Nanobody variants against a DjlA N-terminal domain-containing protein

Target, a co-chaperone DjlA N-terminal domain-containing protein from Cytophagales: MYSPDVSLGIGSVVYALTKVDGRLQREEMQTVKEVFVDEPHGDLALYSFFLRENVNESVEDAYTFGMRRLLDKRAELNEPLKKRFIDILIRVARAHDTVSREERELIQRFTDQIQRL

Starting nanobody: EVQLVESGGGLVQAGGSLRLSCAASGFTSSILTMDWYRQAPGKQRVVVASIFSNGRIKYSNSVKGRFTISRDNAKNTVYLQMNSLKPEDTAVYYCAALALTSSGTLADYWGQGTQVTVSS

Co-folded model of the target and the binder:
């Protein structure tokens, strides 16, 4: 269980991931909905994602916003939750056949930052 | 030392079946995914099946319904059951793992590959 701000944060990071190598594809959209179905405040994570998709927010702005929300709530981020968020990013990146270099780099950046919290 | 070792490849007639195995050893870190990729001559290596740490499975459209990925957690082994094989399934098949190391680095590991040849 985690607070709504954490949900808004991870939703924004997932958006950044889907945008980093081009246009959002149908397989990615389906996977984004699936990864949040069982998460606390999953509707807020999806809201955060679709808000940014609707205005075509930049990768960097979305990533920075998302990481800021997670940083502000670092006391809630235990090791299992950190790994679950990394798994969510990997599942979304694997929504199509290959993970691009840009996606891999963003996931590595996320992983480095979240593990330092 | 981390190792992925594939086995089970070979020559088979169209319509036939093969079962590939991938034994993983030497991992001291969290395995996030285990995958089967294939690379046909002159083509890019592409994923055909994945199993994630939470047990979720994903297939490429080209193999869905014909291939089945499974995992034996006790043996740290992943299998690919390939049924209704077609000549276009001819490729080198690679086992791969994505792991999170204790130092926080995402690391890819690859097997050496096993040849699958489907004759018409």

The site lay mainly on two helical stretches of the target. One carried Lys83, Ile86, Asp87, Ile90, Arg91 and Arg94, and the other Arg104, Ile107, Gln108, Thr111, Asp112 and Gln115, with Ala95 and Asp97 in the loop between them. All structures and outcomes here were computed, and none was measured. Each candidate was made from, and compared with, the parent sequence, meaning the best design up to that point.

Candidate 1. Asn54Ser, in CDR2, was computed to be neutral and was not kept. The starting nanobody could not be placed reliably on the target, so there were no earlier contacts to compare. The new serine only grazed target Asp87 and Arg91.

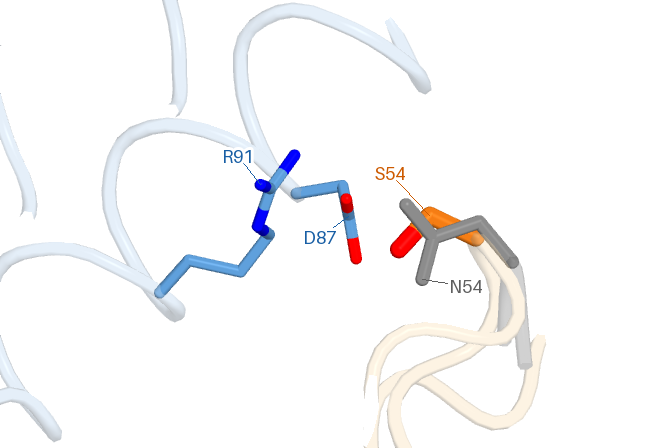
Asn54Ser, with the old side chain in gray, the new one in orange, and target Asp87 and Arg91 in blue. In every panel, a dashed line is a polar contact in that particular model; the text counts only contacts that most of the models share.

Candidate 2. Lys58Val/Gly104Gln, in CDR2 and CDR3, was computed to be unfavorable and was dropped. Neither parent nor candidate gave a dependable complex, so contacts could not explain the result, and neither replacement could be singled out.

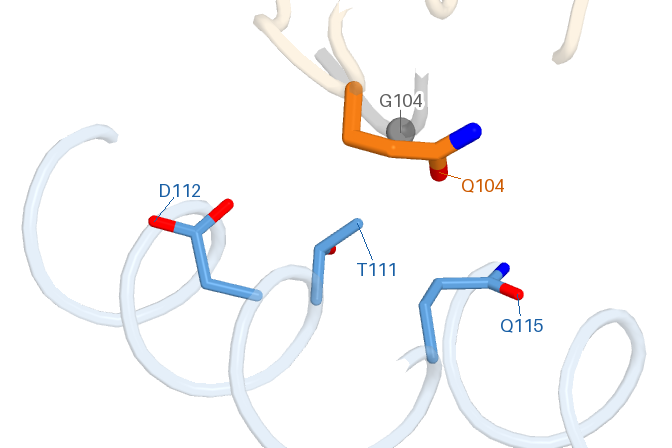
Gly104Gln, with target Thr111, Asp112 and Gln115.

Candidate 3. The computed effect of Phe52Ile, in CDR2, was unfavorable, and the phenylalanine stayed. An aromatic ring gave way to a smaller, branched side chain, but the binding mode remained uncertain and offered no explanation.

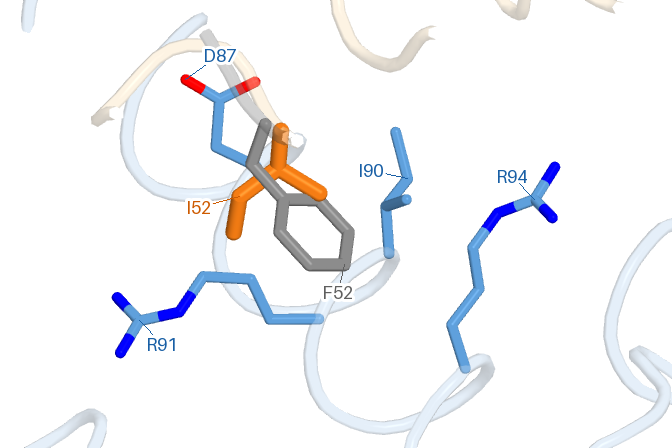
Phe52Ile, with target Asp87, Ile90, Arg91 and Arg94.

Candidate 4. Thr33Leu, in CDR1, was computed to be favorable and entered the parent sequence. The nanobody now took a well-defined position, with Leu33 resting against target Arg94. Arginine has a nonpolar stem beneath its charged tip, which leucine probably covered better than the short, polar threonine could.

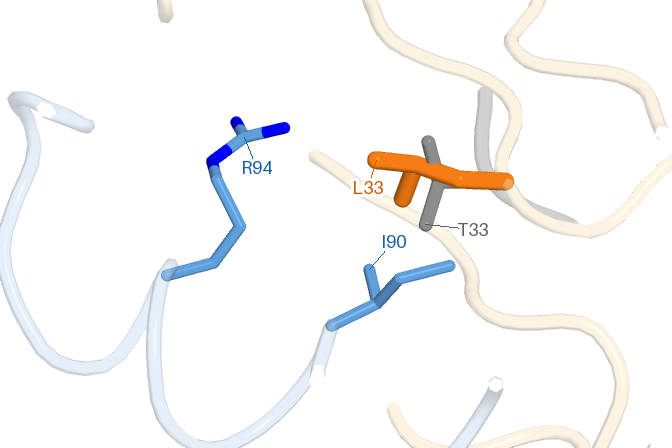
Thr33Leu, with target Ile90 and Arg94.

Candidate 5. Ser30Tyr/Asp108Trp was computed to be strongly unfavorable and was discarded. In the parent, CDR1 Ser30 had brushed target Lys83, and CDR3 Asp108 had formed a salt bridge with target Arg104. The candidate could not be positioned reliably. The lost charge pair, the added bulk at either position, or both may have been responsible.

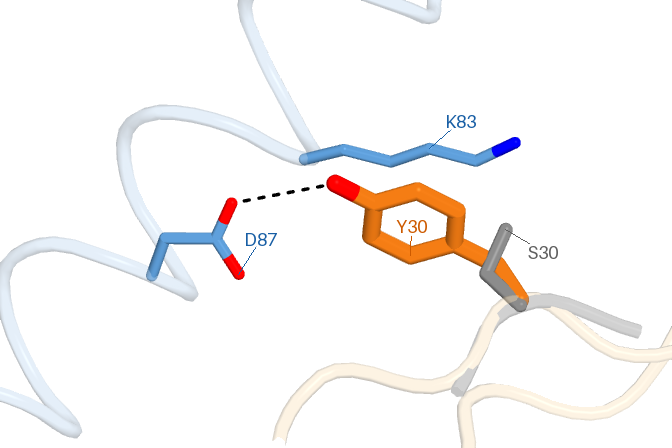
Ser30Tyr, with target Lys83 and Asp87.

Candidate 6. Arg56Ser, in CDR2, gave a favorable computed result and was carried forward. The arginine had made a salt bridge with target Glu34 but also sat near the positive charge of target Arg91. Serine touched Arg91 lightly, and binder Asn54 settled against that same residue. Relief of repulsion seemed to outweigh the lost salt bridge.

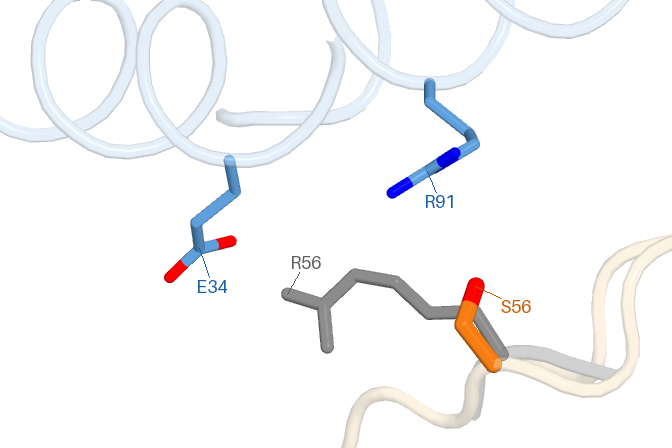
Arg56Ser, with target Glu34 and Arg91.

Candidate 7. In CDR3, Thr105Gln was computed to be favorable and was kept. Threonine had skimmed target Gln108, and the longer glutamine made similarly faint contact with both Gln108 and Asp112. These local contacts explained little, but a new salt bridge elsewhere, from binder Lys58 to target Asp97, may have contributed.

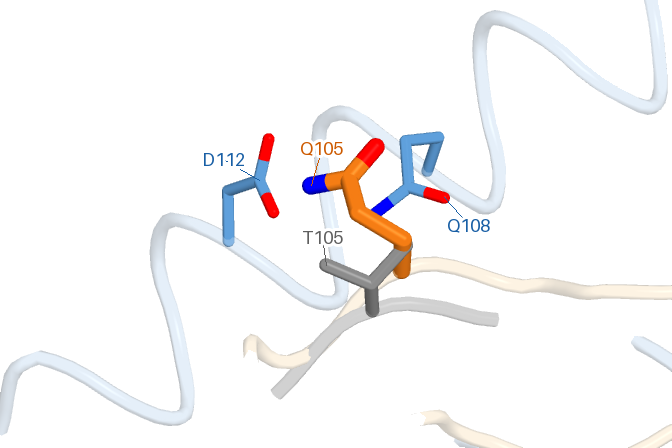
Thr105Gln, with target Gln108 and Asp112.

Candidate 8. Ser53Asp, in CDR2, was computed to be markedly unfavorable, leaving the parent sequence unchanged. Serine had hydrogen-bonded to target Asp87, whereas aspartate put a second negative charge beside it. A new salt bridge to target Lys83 and a hydrogen bond from binder Gln105 to target Asp112 apparently could not compensate.

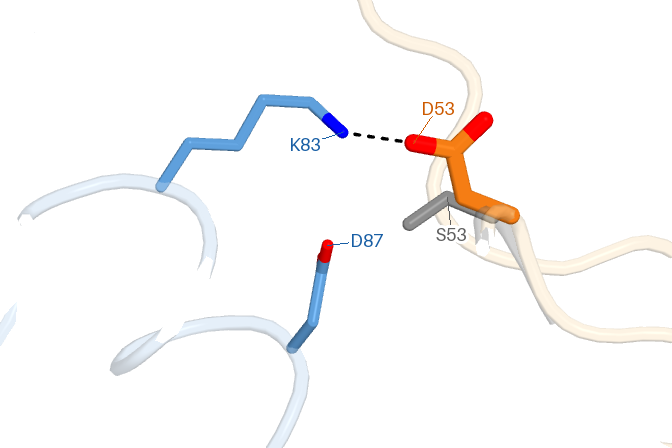
Ser53Asp, with target Lys83 and Asp87.

Candidate 9. Asn54Ser, made on the current parent, was computed to be favorable and was adopted. Asparagine had leaned on target Arg91, while serine formed side-chain and backbone hydrogen bonds with target Asp87. Binder Ser53 also gained a backbone hydrogen bond to Asp87, and binder Ser56 closed up against Arg91. The same replacement had been neutral in candidate 1, suggesting that its value depended on the intervening changes having positioned CDR2.

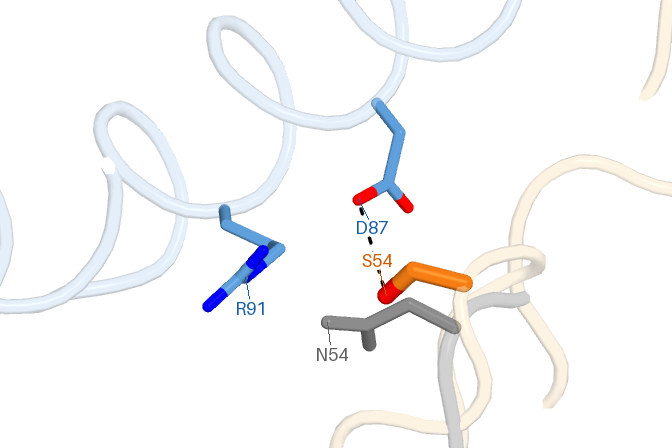
Asn54Ser, with target Asp87 and Arg91.

Candidate 10. The computed outcome of Leu100Gln, in CDR3, was strongly unfavorable, and it was rejected. Leucine had lain against target Thr111, and with glutamine no trustworthy complex emerged. A polar amide was probably a poor substitute at a nonpolar contact.

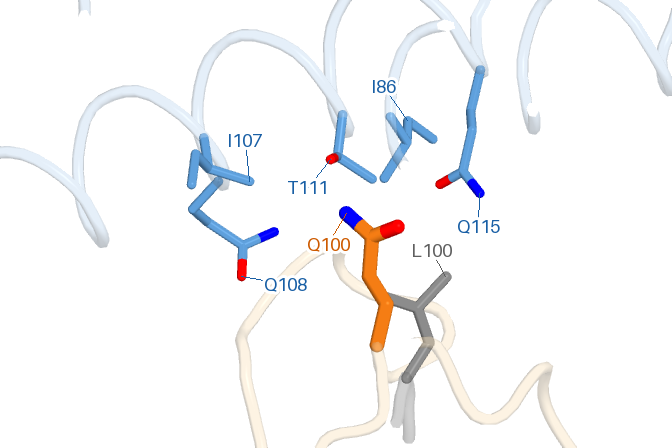
Leu100Gln overlaid on the parent's pose, with target Ile86, Ile107 and Thr111.

Candidate 11. Leu100Asn was likewise computed to be strongly unfavorable, so leucine remained. The contact with target Thr111 again gave way to an uncertain binding mode. Since asparagine is close to leucine in size, the two amide variants together pointed to a need for hydrophobic character.

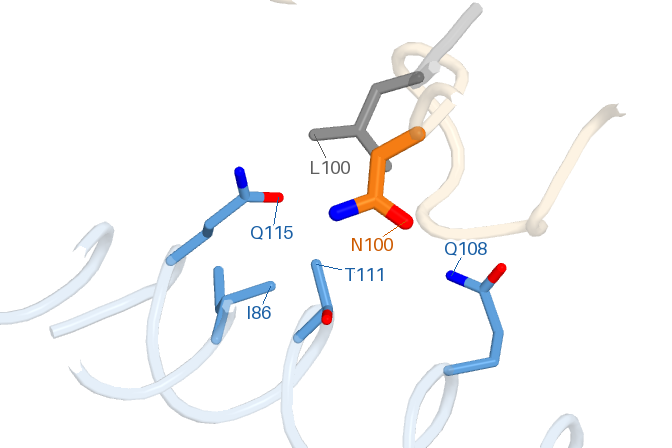
Leu100Asn overlaid on the parent's pose, with target Ile86, Gln108 and Thr111.

Candidate 12. Leu98Phe, in CDR3, was computed to be highly unfavorable and was set aside. The ring preserved leucine's contact with target Ile90 and also reached target Arg104. However, binder Leu106 lost its packing against Arg104, and binder Ser53 lost its backbone hydrogen bond to target Asp87. The extra bulk appeared to disturb the wider fit.

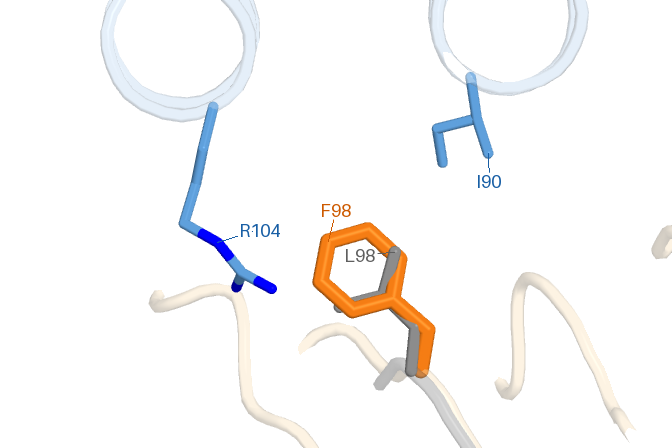
Leu98Phe, with target Ile90 and Arg104.

Candidate 13. For Lys58Ser, the computed effect was strongly unfavorable, and lysine was retained. It had hydrogen-bonded to the backbone of target Arg94 and Ala95 and formed a salt bridge with Asp97. Serine, presumably lacking the reach and charge to do the same, left the nanobody without a reliable placement.

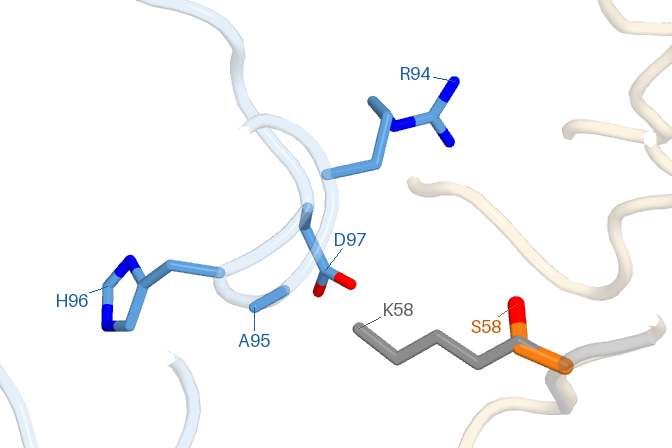
Lys58Ser overlaid on the parent's pose, with target Arg94, Ala95 and Asp97.

Candidate 14. Phe52Asp was computed to be unfavorable and was not kept. The ring had spanned target Ile90, Arg91 and Arg94. Aspartate contacted only Arg94, forming a salt bridge while binder Asp35 lost its own to that residue. Other contacts shifted too, with binder Val47 moving from target Asp97 to Thr98. Broad nonpolar coverage seemed worth more than an exchanged charge pair.

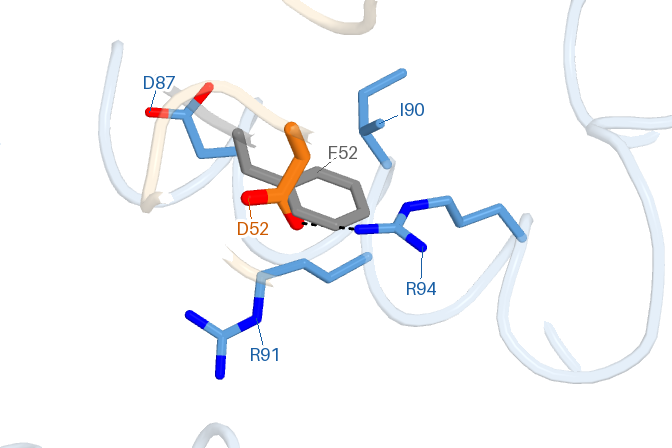
Phe52Asp, with target Asp87, Ile90, Arg91 and Arg94.

Candidate 15. Ser56Ala/Gly104Ser was computed to be favorable, and both replacements joined the parent sequence. Alanine lay against target Arg91 as serine had. Binder Ser104 kept glycine's backbone hydrogen bond to target Gln108 and added a hydrogen bond to Gln115. That bond was a plausible contributor, although neither replacement was tested alone.

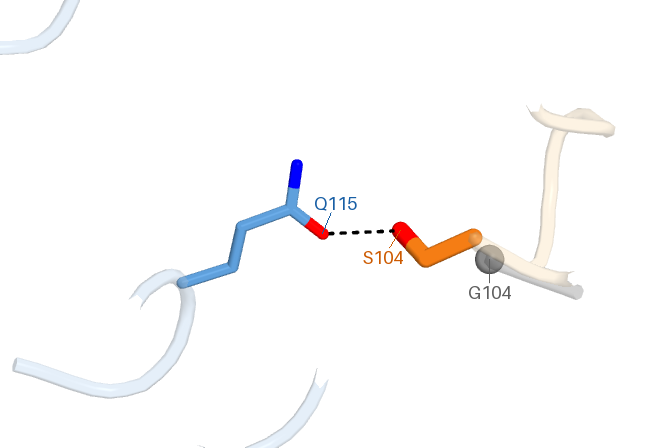
Gly104Ser, with target Gln115.

Candidate 16. Together, Leu33Tyr/Asn54 restoration, that is Leu33Tyr/Ser54Asn, gave an unfavorable computed result and was dropped. Tyrosine kept the contact with target Arg94 and extended to Ile90, which binder Leu98 no longer covered. Asparagine gave up the hydrogen bonds to target Asp87 and only grazed Arg91. Either change could have accounted for the decline.

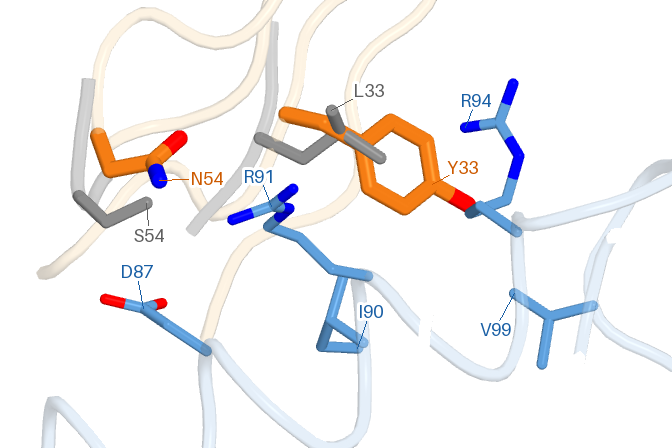
Leu33Tyr/Ser54Asn, with target Asp87, Ile90, Arg91 and Arg94.

Candidate 17. Lys58Tyr was computed to be strongly unfavorable and was discarded. Lysine had rested on target Ala95 and paired with Asp97, while the tyrosine variant had no well-defined binding mode. With both a small and a large neutral residue faring badly, the positive charge was probably what mattered.

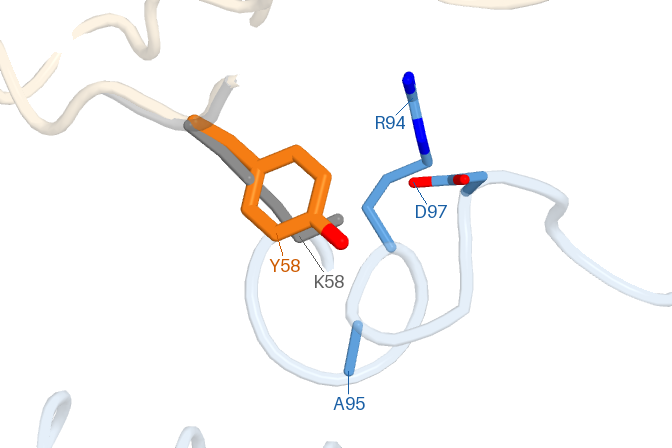
Lys58Tyr overlaid on the parent's pose, with target Arg94, Ala95 and Asp97.

Candidate 18. In CDR3, Leu106Trp was computed to be unfavorable, and leucine stayed. Tryptophan still lay against target Arg104, Ile107 and Gln108 and additionally reached Ile90. It kept the backbone hydrogen bond to Gln108 but lost the one to Arg104, and binder Leu98 came away from Ile90. The large ring seemed to gain contact at a neighbor's expense.

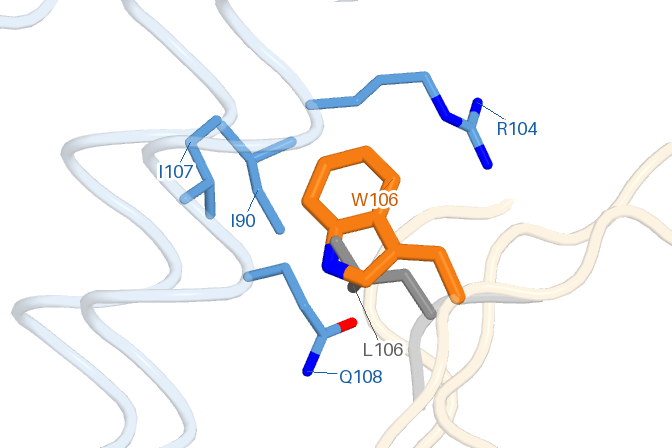
Leu106Trp, with target Ile90, Arg104, Ile107 and Gln108.

The best design overall was candidate 15, which differed from the start by Thr33Leu/Asn54Ser/Arg56Ala/Gly104Ser/Thr105Gln. It was computed to be far more favorable than the start, and its interface was modelled with confidence.

Final nanobody: EVQLVESGGGLVQAGGSLRLSCAASGFTSSILLMDWYRQAPGKQRVVVASIFSSGAIKYSNSVKGRFTISRDNAKNTVYLQMNSLKPEDTAVYYCAALALTSSSQLADYWGQGTQVTVSS

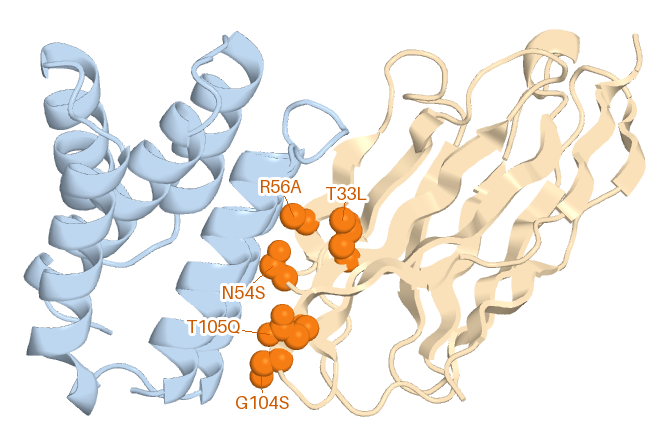
The whole final complex, with the target in pale blue, the binder in pale orange and side chains that differ from the start as orange spheres.

Against this target, the predictions favored a closely fitted hydrophobic center. Binder Leu32, Phe52 and Leu98 gathered around target Ile90, while binder Leu33 covered target Arg94, Leu100 met target Thr111, and Leu106 lay across target Arg104, Ile107 and Gln108. Around this center they favored complementary charges, with binder Lys58 facing target Asp97, and binder Asp35 and Asp108 facing target Arg94 and Arg104 respectively. Serines suited binder positions 53 and 54 beside target Asp87, and a small neutral residue suited position 56 beside target Arg91. In CDR3, the preferred design also had Ser104 bonded to target Gln108 and Gln115, next to Gln105.

The predictions disfavored like charges near target Asp87 or Arg91, polar replacements at binder positions 52 and 100, loss of the lysine at 58, and aromatic bulk at 98 or 106. An added contact tended to be a poor trade when it displaced those that other binder residues already made.